# Substitutions in a minibinder against a Bradyrhizobium protein

A loop tryptophan is the most distinctive residue of this site on the target, a carboxymuconolactone decarboxylase family protein from Bradyrhizobium. The binder was a 79-residue miniprotein with three helices. All structures, and the direction of every change in binding, came from computation, and none was checked by measurement.

Target sequence: MRLSVPRIPPLSDAELTADQAKALEPYFWGNPGNIVRTLAQKPEALSRLTPWVSYFLSRLIDLPPRAKEIVILRTGFLCKSGYEWAHHAIVAVRAGLSEDEIVRIKQGAGAGWSSAEAVLIQAVDELHRDYFISNVTWAELRGHYSEIQCMDVVYTAAFYAQLSMILNTFGVQLEEGLHLDPDLDGGERVSRWS

Starting binder: MTRRERAREAMRKFRELMKGYPYPGLEPIELTPEQQAALAELDALIAEYEANLDELDEEDRAELAAQVIQVGMIMNYLR

Predicted structure:
């Protein structure tokens, strides 16, 4: 975690106004996660985000679940979001990644991946560093993925970078019992420049 | 019953059966047979909506988005 406590706290059920409760309604399948309880502070913004959240959970996305989770995990790692990593490490197992493969995402494109999966990681690294995928990397992606799948690579990386900024900056804490990866624990609060 | 009415009833049933279920991040979700059947019914209705996207109005699309979030969250953590 980049912060040890929330800057913007998650709303409890007792604190919800009618508008906030309405914005959270799609996320009530038991107990809405801390990120959406935090985003409900601005219910109009959350309501406008929800259709896009739904796309990434749907069968309509053209990027296969395994490829999608590789992109998400690499994005969360580069953005140093312990919350995003903790959730998606669980989801990635269901999407067909082994625990060894999840650890190797931290190591990058050169960590024994197939050429198809190495180029996903390379593309995420370029997006994170440069907000752009180079011509060489784009051509290699297109050798493995359709054009609309490549669009979803960019959409997924961009959306989960947006979520990582939100999670990090607002200090969204992990739900009780989720494992915080020690490589993504900002607990030292040691600024490399302070 | 219309597709919309079937979907609303399936969602209502699913939410009632899942009421009070803990956040599923730690332990694999183990569903009762009744919960599994309700999830499967909802998942089938999602697939029906997805096969007919061009026929959906804005209200149907909003309902589909909510159903997808409910099912997708559960399916992501079911192990």
């Amino acid at each position: 975690m980049r912060l040890s406590v929330p800057r913007i706290p998650p709303l409890s059920d007792a604190e919800l106004t009618a508008d906030q409760a309405k914005a959270l309604e799609p996320y009530f399948w038991g107990n809405p996660g801390n990120i959406v309880r935090t985003l409900a502070q601005k219910p109009e913004a959350l309501s406008r985000l929800t259709p896009w959240v739904s796309y990434f959970l749907s069968r309509l996305i053209d990027l296969p679940p395994r490829a999608k989770e590789i992109v998400i995990l690499r994005t969360g790692f580069l953005c140093k979001s312990g919350y995003e990593w903790a959730h998606h490490a669980i989801v990635a197992v269901r999407a067909g990644l082994s625990e060894d493969e999840i650890v190797r995402i931290k190591q990058g494109a050169g960590a024994g991946w197939s050429s198809a999966e190495a180029v996903l990681i390379q593309a995420v690294d370029e997006l994170h560093r440069d907000y752009f995928i180079s011509n060489v990397t784009w051509a290699e992606l297109r050798g493995h993925y359709s054009e609309i799948q490549c669009m979803d690579v960019v959409y997924t990386a961009a959306f989960y970078a947006q979520l990582s900024m939100i999670l990090n900056t607002f200090g969204v804490q992990l739900e009780e019992g989720l494992h915080l990866d020690p490589d993504l624990d900002g607990g030292e609060r040691v600024s490399r420049w302070s | 019953m219309t597709r919309r009415e079937r979907a609303r009833e399936a969602m209502r049933k699913f939410r009632e059966l899942m009421k009070g279920y803990p956040y599923p991040g730690l332990e694999p979700i183990e569903l009762t047979p009744e919960q599994q059947a309700a999830l499967a019914e909802l998942d089938a209705l999602i697939a029906e909506y997805e096969a007919n996207l061009d026929e959906l109005d804005e209200e149907d699309r909003a309902e589909l988005a909510a159903q997808v979030i409910q099912v997708g969250m559960i399916m992501n953590y079911l192990r």

At the start, the binder's third helix lay across the site, with Gln70, Met73 and Ile74 against that tryptophan, target Trp29. Binder Tyr23 and Pro24 met the same ring from a loop, while the first and second helices formed salt bridges to target Glu25 and Arg59, respectively. Every substitution was in the binder, and each mutant was built from and compared with the current lead, initially this starting design.

## 1. Positions 68 and 70

Isoleucine in place of Val68, with aspartate in place of Gln70, gave a large predicted loss. In the third helix, Val68 had rested against target Ser54, Leu57 and Ser58, while Gln70 hydrogen-bonded to the backbone of target Pro26 and Phe28. The mutant could not be placed reliably. A carboxylate may be unwelcome beside backbone carbonyls, although the two substitutions were not separated.

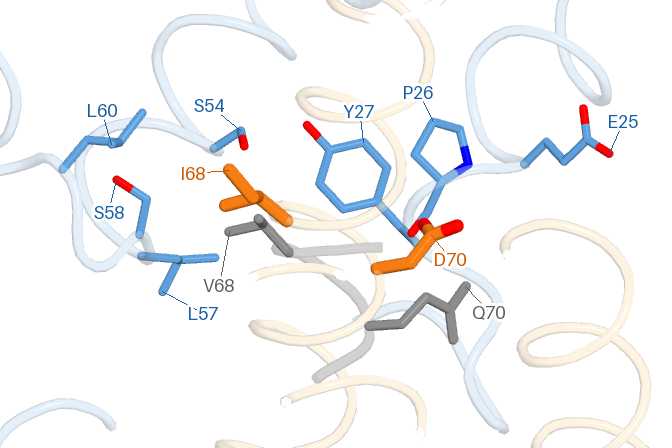
Aspartate at 70 and isoleucine at 68, laid onto the earlier pose, with old side chains gray, new ones orange and target residues, including Pro26 and Leu57, blue. In every panel, a dashed line is a polar contact in that particular model; the text goes by what most predictions agree on, which may be fewer bonds.

## 2. Positions 65 and 76

Glycine in place of Ala65 and serine in place of Asn76 were computed to be strongly unfavorable. The backbone of Ala65 had hydrogen-bonded to target Ser54, and Asn76 had leaned on target Val91. No trustworthy pose emerged. Both side chains became smaller, and glycine tends to loosen helices, so the third helix may have lost both packing and rigidity.

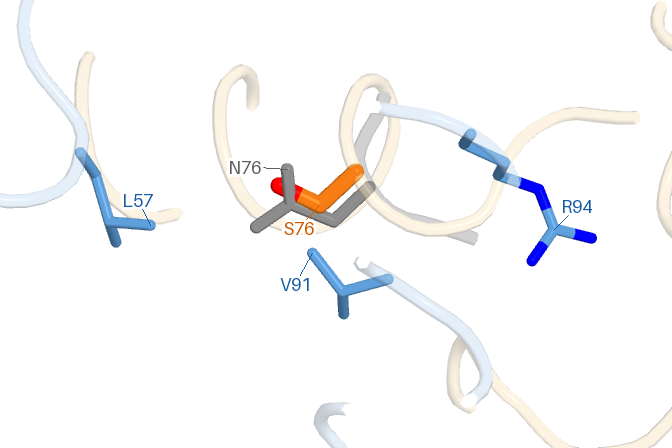
Serine in place of Asn76, with target Leu57, Val91 and Arg94.

## 3. Positions 43 and 69

With glutamine in place of Asp43 and threonine in place of Ile69, computed binding went down. Asp43, in the second helix, had paired with target Arg59, and Ile69 had nestled among target Pro26, Tyr27, Val53, Ser54 and Leu57. The new arrangement was uncertain, but either removing the charge or putting a hydroxyl into that largely nonpolar patch could have been costly.

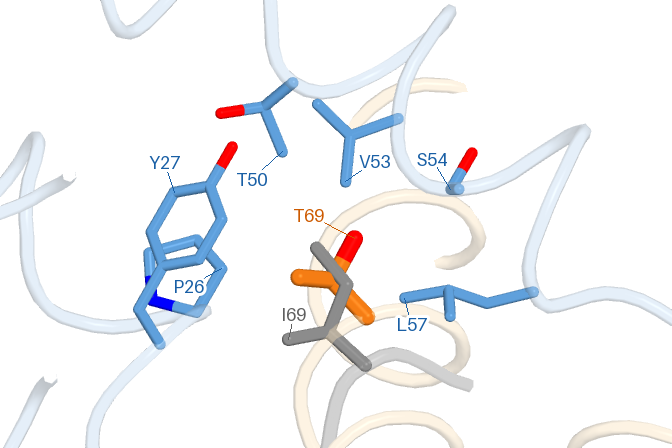
Threonine in place of Ile69, with target Pro26, Tyr27, Val53 and Leu57.

## 4. Positions 69 and 77

Arginine in place of Ile69, together with phenylalanine in place of Tyr77, was predicted to weaken binding greatly. Tyr77 had hydrogen-bonded to target His87 and lain against target Ile90 and Val91. Phenylalanine lacks the hydroxyl for that bond, and arginine seems too long and charged for the patch that held Ile69. Without a dependable pose, both explanations remained inferences.

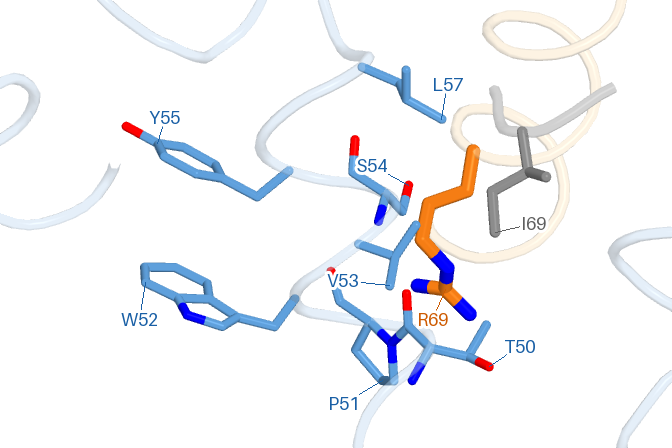
Arginine in place of Ile69, laid onto the earlier pose near target Val53, Ser54 and Leu57.

## 5. Positions 68 and 74

Threonine in place of Val68 and valine in place of Ile74 brought a predicted gain, and this mutant became the current lead. Thr68 kept valine's three target neighbors, and Val74 stayed on target Trp29. Binder Tyr23 reached target Leu178, while Ala65 lost its backbone hydrogen bond. Threonine may suit a surface flanked by serines, but the largely unchanged contacts did not reveal which substitution helped.

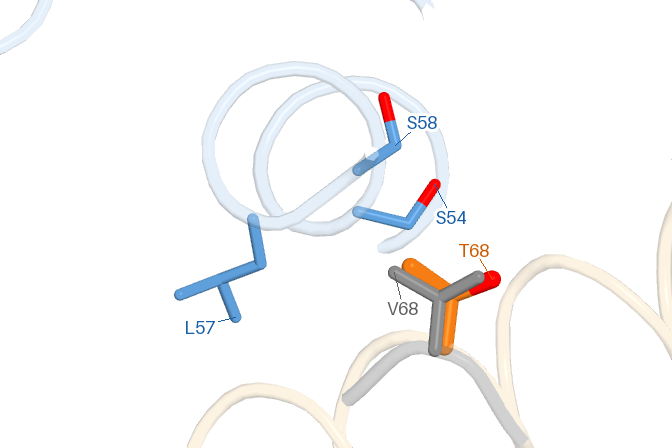
Threonine in place of Val68, beside target Ser54, Leu57 and Ser58.

## 6. Positions 26 and 68

Alanine in place of Leu26 and isoleucine in place of Thr68 left computed binding about the same, so neither was kept. In the binder's loop, position 26 traded packing against target Ile90 for a main-chain hydrogen bond with target Gly177. Ile68 met the same residues as threonine, and binder Glu50 added contacts with target Arg59. Position 68 apparently accepted compact branched side chains with or without a hydroxyl.

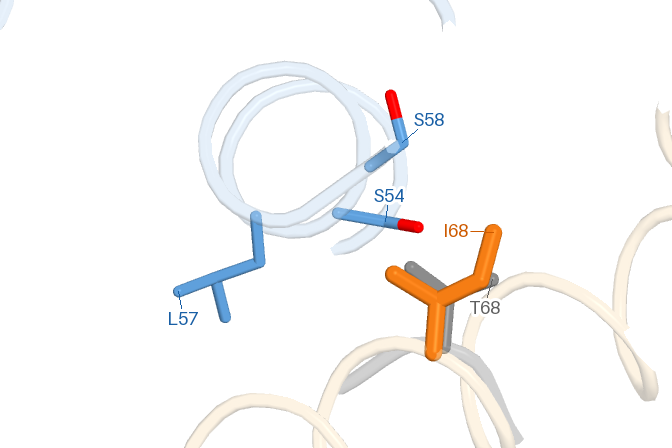
Isoleucine in place of Thr68, beside target Ser54, Leu57 and Ser58.

## 7. Positions 24 and 77

For valine in place of Pro24 and glutamate in place of Tyr77, the predicted effect was negative. Pro24 had rested on target Trp29, whereas valine only grazed target Glu176. Glu77 touched target Trp29 and made a backbone hydrogen bond to target Arg94, but gave up the tyrosine's contacts with target His87, Ile90 and Val91. A looser loop, or a charge near those nonpolar residues, could explain the result.

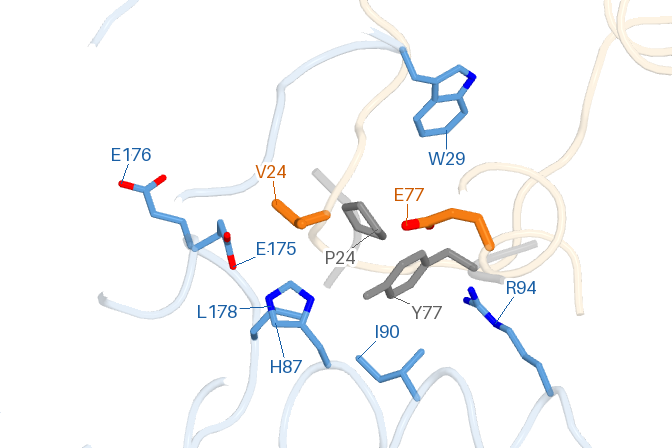
Glutamate at 77 and valine at 24, with target Trp29, His87, Arg94 and Glu176.

## 8. Positions 26 and 46

Proline in place of Leu26 and valine in place of Ile46 were computed to be favorable, and both were carried forward. The leucine had packed against target Ile90, while the proline merely brushed it and target Gly177, Leu178 and His179. Position 46 remained at the fringe of target Arg59, against which binder Glu50 now packed. These contacts explained little, though proline may have stiffened the loop in a useful shape.

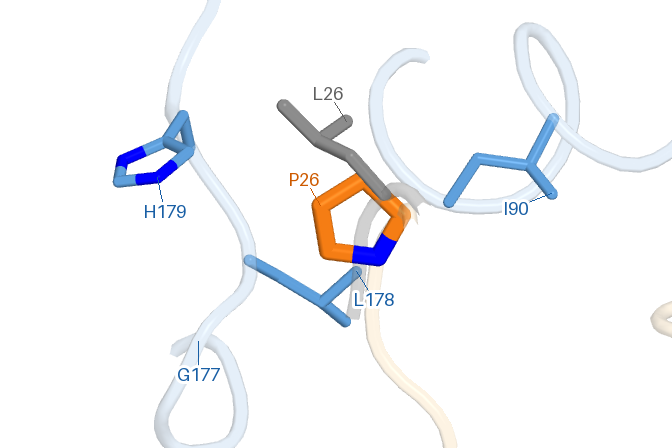
Proline in place of Leu26, with target Ile90, Gly177, Leu178 and His179.

## 9. Positions 45 and 54

Isoleucine in place of Leu45 and glycine in place of Asp54 were predicted to be neutral, and the current lead stood. Neither of these second-helix positions held a lasting contact with the target, before or after, which probably explains their tolerance.

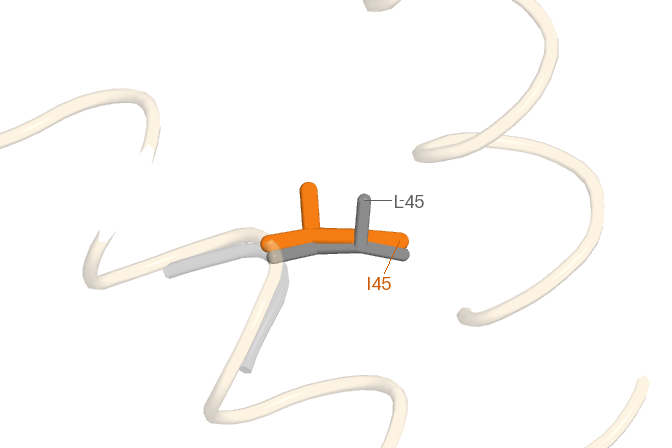
Isoleucine in place of Leu45, with no target residue close enough to draw.

## 10. Positions 54 and 67

With glycine in place of Asp54 and alanine in place of Gln67, computed binding hardly moved, and the pair was dropped. Neither position engaged the target steadily in either form. Elsewhere, binder Phe14 gained contact with target Trp29, while binder Gln70 lost hydrogen bonds to the backbone of target Pro26 and Trp29. Those shifts may have offset each other.

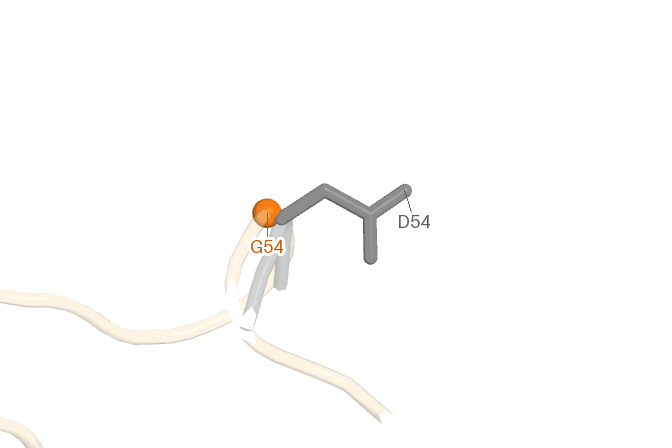
Glycine in place of Asp54, with no target residue within drawing range.

## 11. Positions 11 and 67

Arginine in place of Met11, with alanine in place of Gln67, was predicted to strengthen binding, making this the current lead. Met11, in the first helix, had had no stable target partner, but arginine formed a salt bridge with target Glu25. Ala67 still made no steady contact. Binder Tyr77 gained contact with target Trp29 as binder Ile29 lost it, and Gln70 shed the same two bonds as in mutant 10. Since that neutral mutant also carried Ala67, the new charge pair is the likelier cause, although arginine was never tried alone.

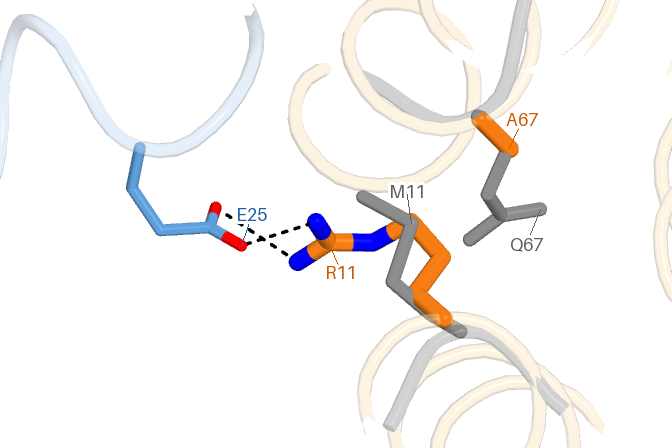
Arginine at 11 and alanine at 67, with target Glu25.

## 12. Positions 70 and 78

Asparagine in place of Gln70 and alanine in place of Leu78 made no clear predicted difference and were not retained. The shorter amide stayed against target Trp29, hydrogen-bonding to the target backbone at Pro26 instead of Phe28. Position 78 bonded to target Arg94 through its main chain, which alanine preserved. Set beside mutant 1, this suggests that a neutral amide at 70 matters more than its length.

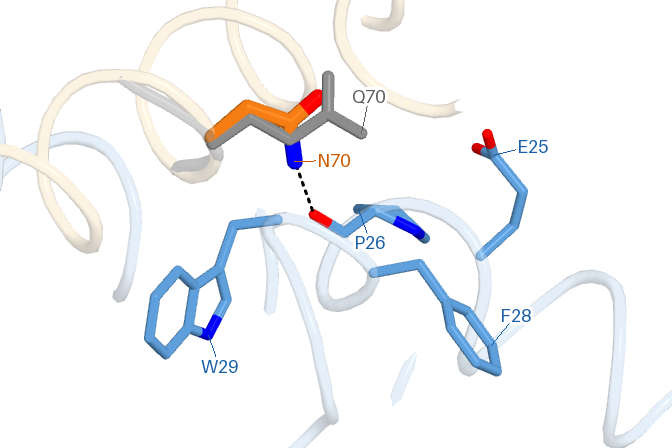
Asparagine in place of Gln70, with target Glu25, Pro26, Phe28 and Trp29.

## 13. Positions 26 and 79

Tryptophan in place of the binder's Pro26 and aspartate in place of Arg79 left computed binding level, and the current lead was unchanged. The indole spread over target Ala89, Ile90 and Val93, and its backbone bonded to target Arg94, which position 79 still only skimmed. However, binder Tyr23 lost target Pro32, and Gln70 and Tyr77 lost their hydrogen bonds. The added packing may have been paid for by these losses.

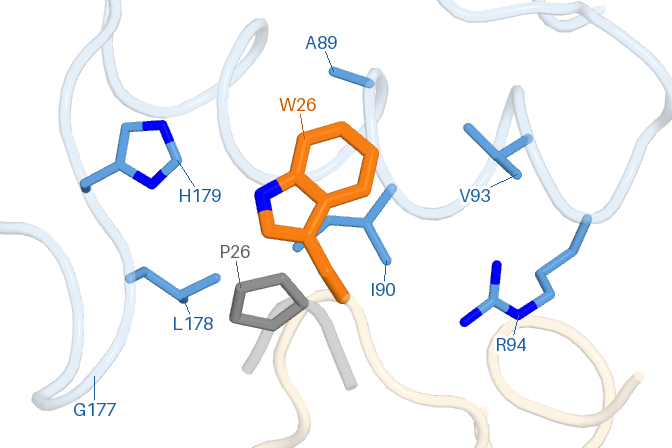
Tryptophan in place of binder Pro26, with target Ala89, Ile90, Val93 and Arg94.

## 14. Positions 66 and 68

Arginine in place of Ala66 and tyrosine in place of Thr68 produced a predicted loss. Arg66 lay against target Pro26, as alanine had. Tyr68 kept target Ser58 but left target Ser54 and Leu57 for Leu60, which binder Glu50 no longer touched. Gln70 also lost its bond to target Phe28. The ring was probably too bulky for a spot that had accommodated smaller, branched residues, though arginine may have contributed.

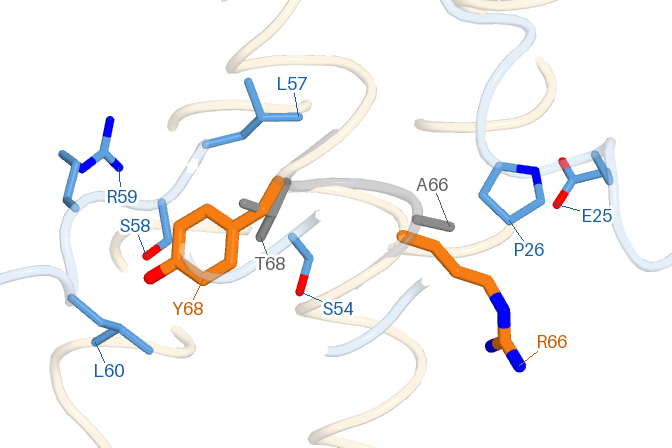
Tyrosine at 68 and arginine at 66, with target Pro26, Ser54, Leu57, Ser58 and Leu60.

## 15. Positions 28 and 77

For tyrosine in place of Pro28 and asparagine in place of Tyr77, the predicted effect was negligible, and neither was adopted. Binder Tyr28 lay against target Arg94, like the proline. Asn77 scarcely reached target Trp29 and Ile90 and lacked the bond to target His87, while binder Tyr23 and Gln70 each lost a contact. Tyr77 thus seemed replaceable, unless the new tyrosine compensated in a way the contacts did not show.

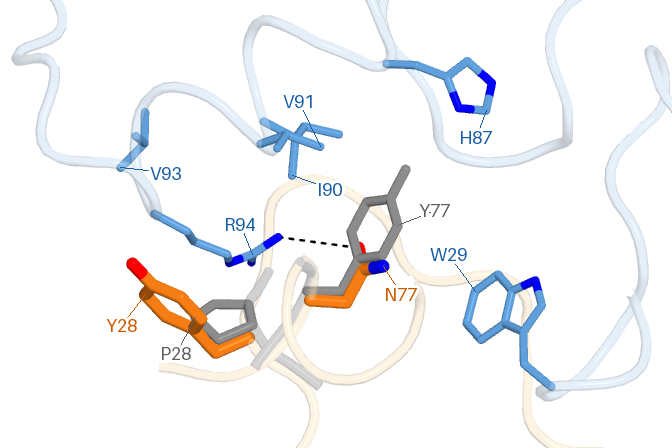
Asparagine at 77 and tyrosine at 28, with target Trp29, His87, Ile90 and Arg94.

## 16. Positions 74 and 77

Aspartate in place of both Val74 and Tyr77 was computed to be unfavorable. Both original residues had packed against target Trp29, but the aspartates made only glancing contact with target Arg94. Binder Tyr21 took over from Tyr23 at the tryptophan, and binder Met73 and Asn76 lost target Leu57 and Val91, respectively. Carboxylates are costly to remove from water, which plausibly disrupted this nonpolar part of the interface.

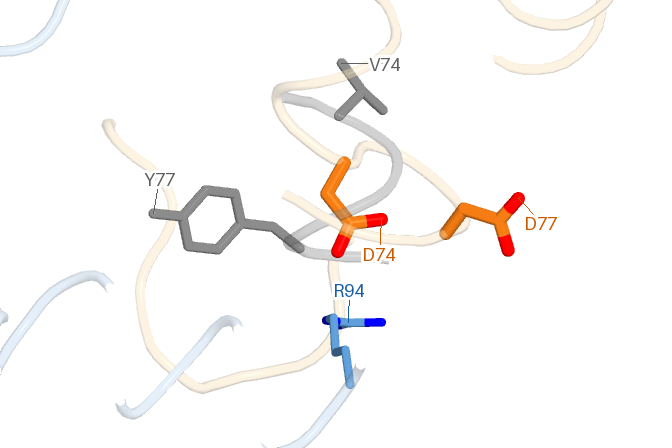
Aspartates at 74 and 77 with target Arg94, the old binder laid onto the new pose.

## The best design and what the target wants

Mutant 11 was the best overall, with a large predicted gain over the start. It carried Thr68 and Val74 from mutant 5, Pro26 and Val46 from mutant 8, and its own Arg11 and Ala67.

Final binder: MTRRERAREARRKFRELMKGYPYPGPEPIELTPEQQAALAELDALVAEYEANLDELDEEDRAELAAATIQVGMVMNYLR

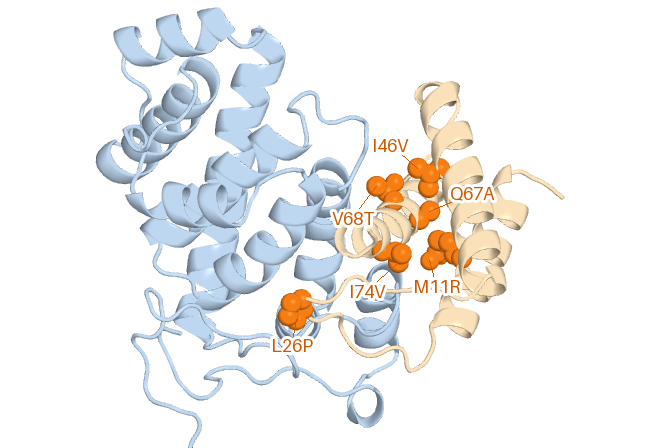
The final complex, with the target pale blue, the binder pale orange and side chains that differ from the start as orange spheres.

The predictions favor surrounding target Trp29 with nonpolar and aromatic side chains, here the binder's Phe14, Met18, Tyr23, Pro24, Met73, Val74 and Tyr77. Along the third helix, they favor a hydrophobic Ile69 in the patch around target Tyr27 and Leu57, a compact branched residue at 68 and a neutral amide at 70. At the edges they favor complementary charges, with binder Arg11 and Arg15 facing target Glu25, and binder Asp43 and Glu50 facing target Arg59.

Because substitutions came in pairs, individual assignments remain tentative. Binder positions 26, 45, 54 and 78 appeared tolerant. The features to avoid are those that accompanied predicted losses: acidic side chains at 70, 74 or 77, polar or charged ones at 69, a bulky ring at 68, replacement of Pro24, and glycine at 65 combined with serine at 76.